Engineer: The target is the transglutaminase-activating metalloprotease inhibitor from Streptomyces mobaraensis.

Target sequence: SLYAPSALVLTVGQGDKAASAGVQRAVTLNCMPKPSGTHPDARGACDQLRAASGNFAEITKIKSGTACTKEWNPFVVTAEGVWEGQRVKYEHTFANPCEMKAGKGTVFEF

Starting binder: HMTPEEIQEDIDFNQDSIKHLEEVLAKAERWLAAGPDEEELKKVIRELIMTLADFKAQLAALQS

Analyst: All structures and binding effects here are model predictions, and experiments might show something different.

Engineer: What does F13M/E40D do to the starting binder?

Analyst: It is predicted to stabilize the complex greatly, and becomes the parent sequence. In binder helix 1, Phe13 rests against target Gly85, while the flexible Met13 also reaches Ala4 and Pro5. In helix 2, the shorter Asp40 keeps the salt bridge to target Arg25 and the hydrogen bond to the Ala26 backbone. Binder Asp16 also gains a salt bridge to target Arg87, though a few contacts elsewhere disappear. Better packing around Pro5 may contribute, but neither mutation is tested alone.

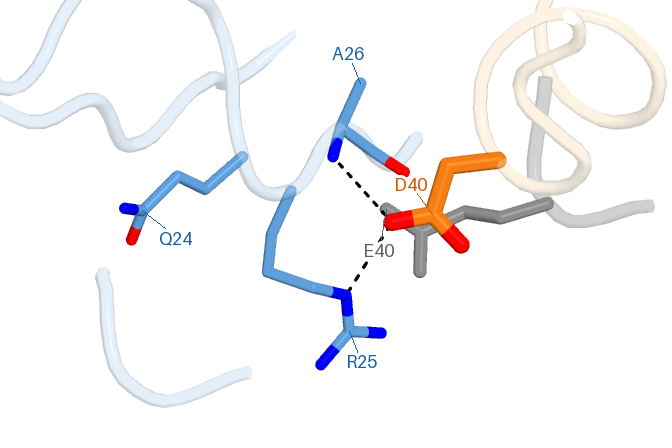
E40D beside target Gln24, Arg25 and Ala26, with the old side chain gray, the new one orange and target residues blue. The close-ups each come from a single predicted structure, whose polar contacts are dashed; only those that persist from model to model count as bonds in the text.

Engineer: What about D37N, in the binder's loop?

Analyst: This mutant ranks slightly higher and is the new parent sequence. Asp37 has no lasting target contact, whereas Asn37 lies against target Gln24 and hydrogen-bonds to its backbone. An amide can donate a hydrogen bond where a carboxylate cannot, which may explain the small gain.

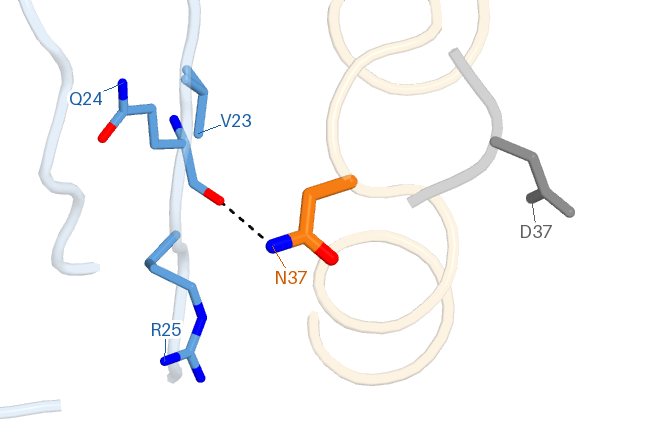
D37N near target Val23, Gln24 and Arg25, with the old binder laid onto the new pose.

Engineer: How does M2F/Q58M fare?

Analyst: The modelled interaction is about as strong as before, so the parent sequence stays. Binder Phe2 reaches target Leu2, where Met2 had no steady partner. In helix 2, Met58 trades a hydrogen bond to the target's Tyr3 backbone for packing against that residue. These changes may offset each other or simply matter little.

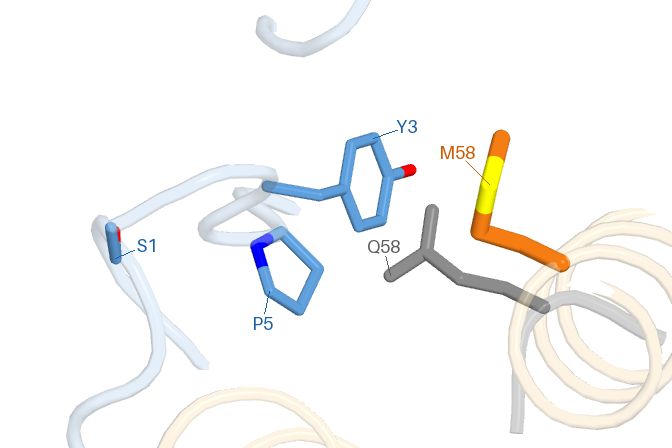
Q58M with target Ser1, Tyr3 and Pro5.

Engineer: And N37D/L62Q?

Analyst: It is predicted to bind more weakly and is dropped. Restoring the binder's Asp37 removes the hydrogen bond and packing with target Gln24, while Gln62, near the end of helix 2, picks up target Leu2. That agrees with the earlier preference for asparagine, although L62Q may share the blame.

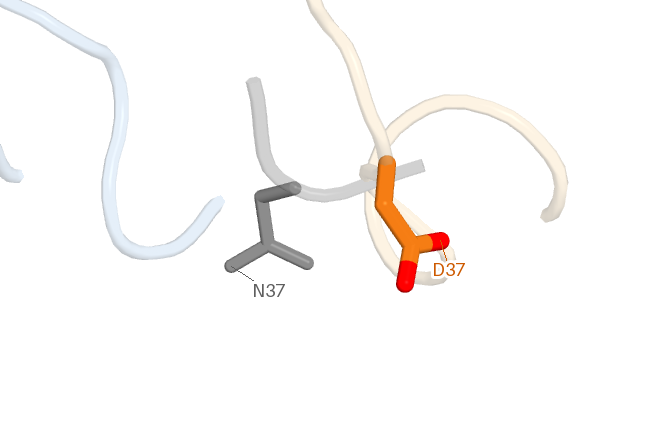
N37D with the old binder laid onto the new pose and no target residue close enough to draw.

Engineer: What happens with D10S/K27H in helix 1?

Analyst: The ranking hardly moves, and neither mutation is kept. Binder position 10 only grazes target Ser1 either way. His27 replaces the lysine's salt bridge to target Glu80 with a hydrogen bond, but also removes a positive charge beside target Lys89. Less repulsion may compensate for less attraction.

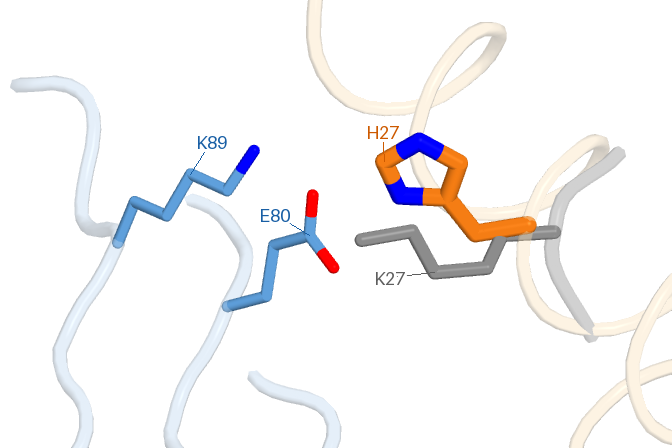
K27H with target Glu80 and Lys89.

Engineer: What does Q58Y do alone?

Analyst: Predicted binding is essentially unchanged, so the parent sequence stands. Binder Tyr58 gives up the hydrogen bond to the target's Tyr3 backbone and leans on Leu2. Together with the methionine mutant, this suggests that the bond is replaceable.

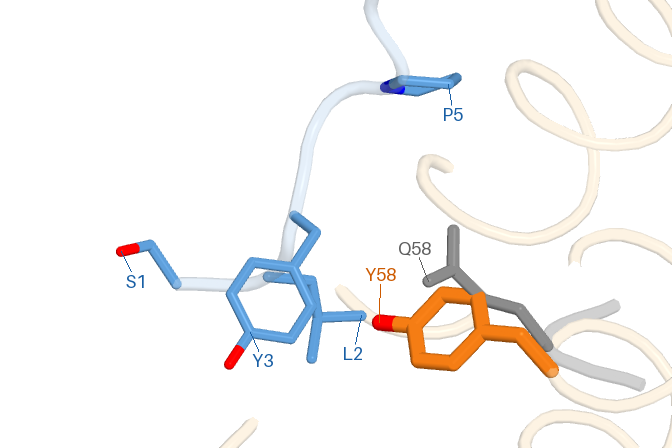
Q58Y with target Ser1, Leu2, Tyr3 and Pro5.

Engineer: And V44S, in helix 2?

Analyst: It is predicted to destabilize the complex severely, so valine stays. Binder Val44 nestles among Val9, Ala26, Val27 and Thr28 on the target's strands. Ser44 retains Thr28 and hydrogen-bonds to target Thr38, but loses the rest. A small polar side chain probably leaves this largely nonpolar patch poorly covered, and the new bond does not appear to repay that.

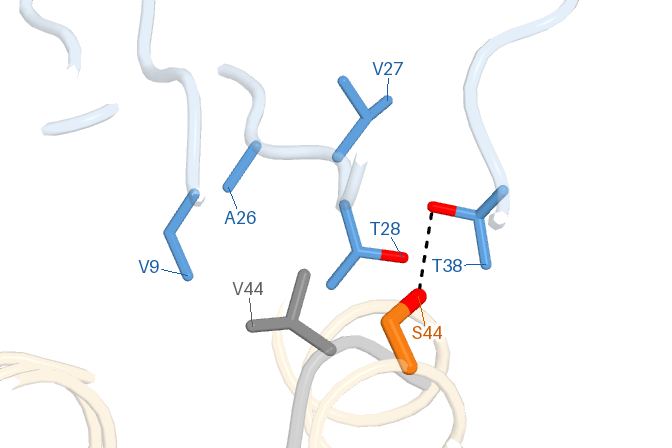
V44S with target Val9, Ala26, Val27, Thr28 and Thr38.

Engineer: How about M2N/Q15K?

Analyst: By the model, it is about as likely to bind as the parent sequence, which is retained. Neither binder position, 2 at the N-terminus or 15 in helix 1, holds a steady target contact before or after, which fits the result.

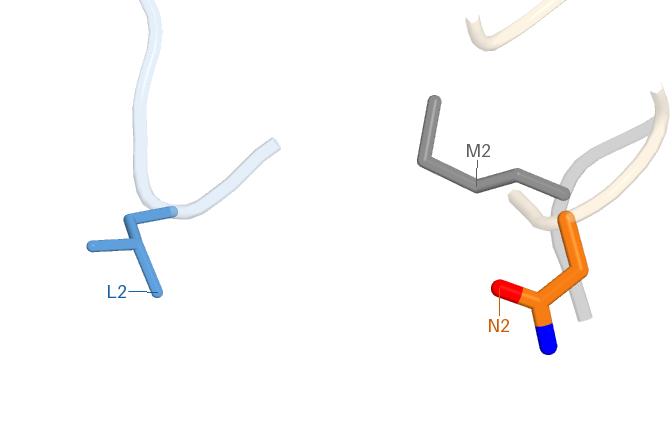
M2N with target Leu2.

Engineer: What comes of D16W/K19D in helix 1?

Analyst: The modelled interaction gets weaker, and the mutant is set aside. Binder Trp16 swaps a salt bridge to target Arg87 for packing and a backbone hydrogen bond. Asp19, like the lysine, only brushes that arginine, and binder Glu23 loses its salt bridge to it too. Lost charge pairing is a plausible cause, but the mutations' effects cannot be separated.

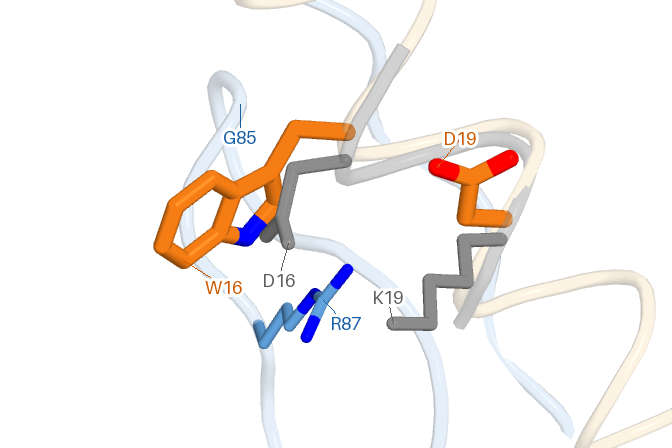
D16W/K19D with target Gly85 and Arg87.

Engineer: And D16Y/H20Y?

Analyst: It ranks about level with the parent sequence and is not adopted. Binder Tyr16 lies against target Arg87, and the salt bridges from positions 16 and 23 vanish again. Tyr20 exchanges the histidine's hydrogen bond to the target's Gly81 backbone for bonds to Arg87 and the Val88 backbone. Losing those bridges is therefore not always costly, perhaps because new bonds can compensate.

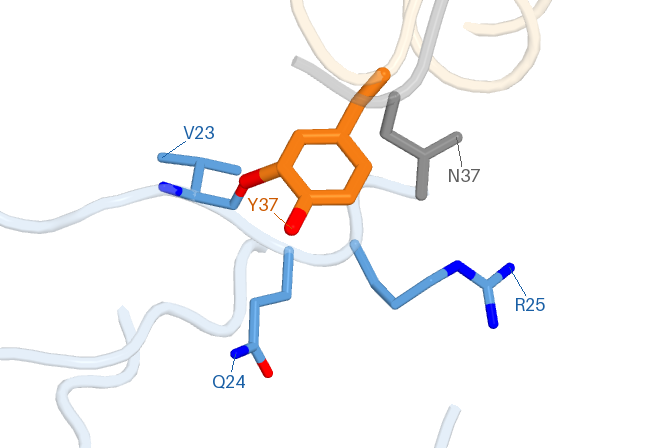
N37Y, the loop mutation discussed next, with target Val23, Gln24 and Arg25.

Engineer: What does D10L/N37Y give?

Analyst: It is less likely to bind, by the model, so the parent sequence stays. Binder Leu10 gains target Leu2 and Ala4, while binder Met13 loses Ala4. In the loop, Tyr37 touches target Val23 and Gln24, but its backbone hydrogen bond partner shifts from Gln24 to Val23. The contacts do not clearly explain the decline.

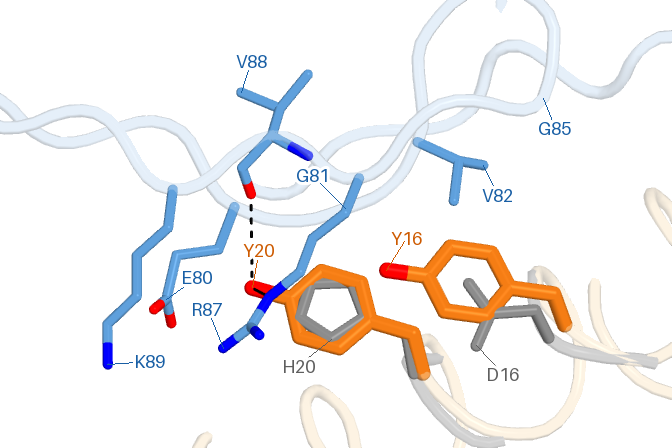
D16Y/H20Y with target Glu80, Gly81, Arg87 and Val88.

Engineer: What about F55K, in helix 2?

Analyst: It is predicted to bind far more weakly and is discarded. Binder Phe55 covers target Pro5 and Ala7, whereas Lys55 touches Leu2 instead. The pose shifts, binder Asn14 and Ser17 leave Pro5, and Asn37 loses its hydrogen bond to target Gln24. The ring probably seats the binder on a nonpolar surface that suits a charged side chain poorly.

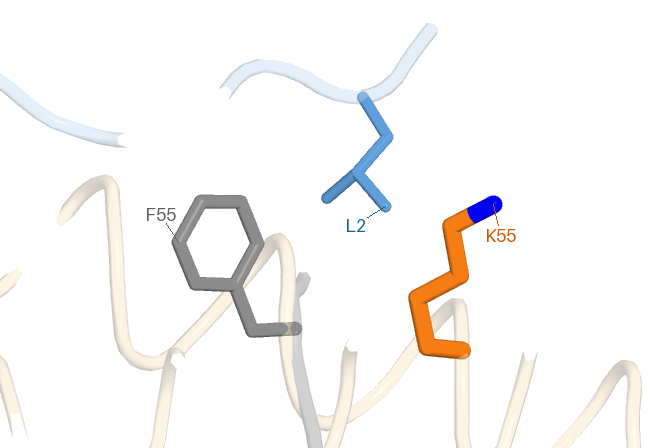
F55K near target Leu2, with the old binder laid onto the new pose.

Engineer: How does H20Y/F55W compare?

Analyst: Predicted stability is much the same, and the parent sequence is kept. Binder Trp55 preserves the packing on target Pro5 and Ala7 and adds Ser6 and Val82. Binder Tyr20 hydrogen-bonds to target Glu80 and the Val88 backbone in place of Gly81. A larger aromatic at 55 seems tolerated, at least alongside Tyr20.

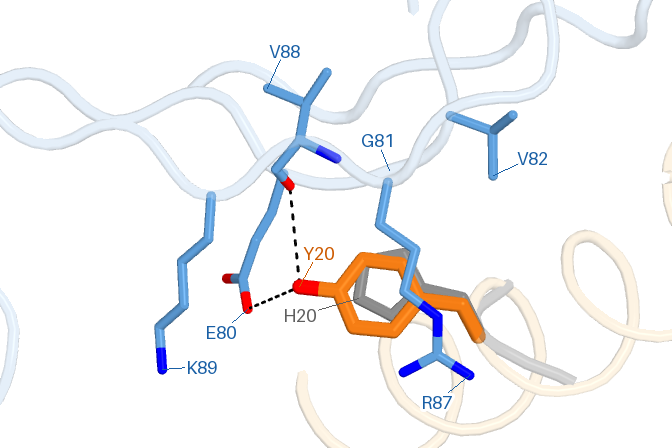
H20Y with target Glu80, Gly81, Arg87 and Val88.

Engineer: And K19Q/K27R?

Analyst: There is no appreciable change in rank, so neither mutation carries forward. Binder Gln19 remains at the fringe of target Arg87. Arg27 reproduces both the lysine's salt bridge to target Glu80 and its closeness to the positive Lys89.

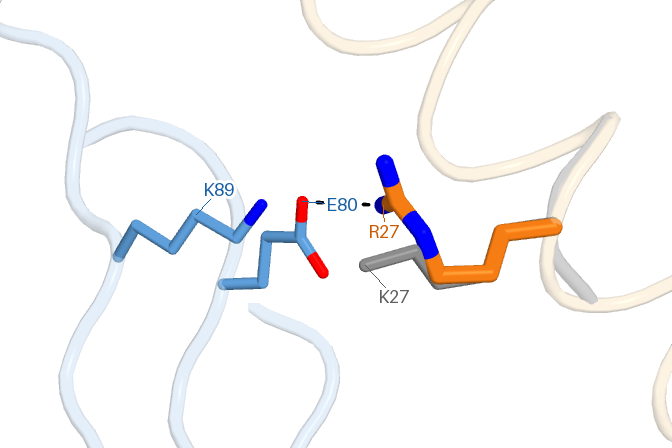
K27R with target Glu80 and Lys89.

Engineer: What does K19E/P36Y do?

Analyst: It is predicted to bind more tightly and becomes the parent sequence. Binder Lys19 scarcely meets target Arg87, but Glu19 forms a salt bridge with it, perhaps because it has both the opposite charge and more reach than aspartate. In the loop, Pro36 only skims target Val23, while Tyr36 settles against Gly22 and Val23. Either mutation, or both, could supply the gain.

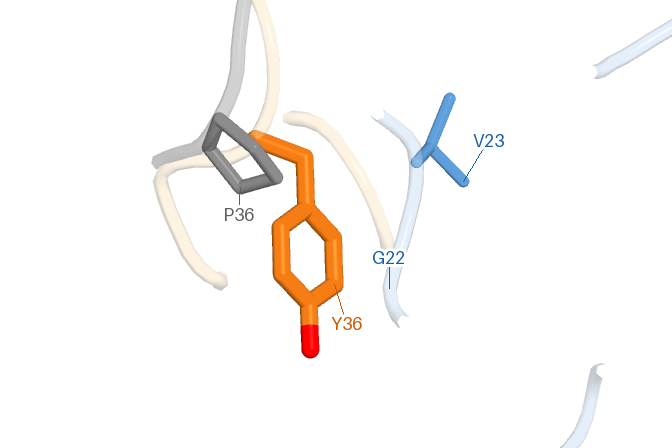
P36Y with target Gly22 and Val23.

Engineer: Which design ranks highest overall?

Analyst: The one carrying F13M/K19E/P36Y/D37N/E40D, which ranks far above the start and has a confidently predicted interface.

Its sequence: HMTPEEIQEDIDMNQDSIEHLEEVLAKAERWLAAGYNEEDLKKVIRELIMTLADFKAQLAALQS

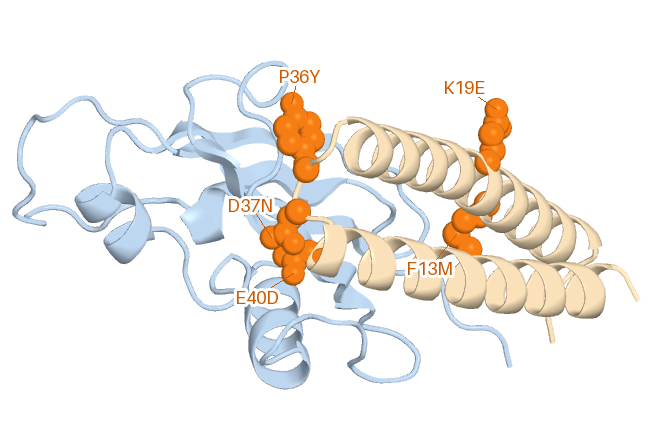
The final complex, with the target pale blue, the binder pale orange and side chains that differ from the start as orange spheres.

Engineer: What does this target want from a binder?

Analyst: Most clearly, the predictions favor a nonpolar side chain such as valine at binder position 44, against the target's strands, and an aromatic at 55, over target Pro5 and Ala7. Asparagine at 37 adds a little, apparently through the target's Gln24 backbone.

On evidence from paired mutations, they also favor binder Met13 near target Pro5, Tyr36 on target Val23, Asp40 beside target Arg25, and acidic residues at 16, 19 and 23 around target Arg87. Binder positions 2, 15, 20, 27 and 58 appear to tolerate the substitutions tried. Above all, the predictions argue against serine at 44 and lysine at 55, which put polar groups where the target offers nonpolar surface.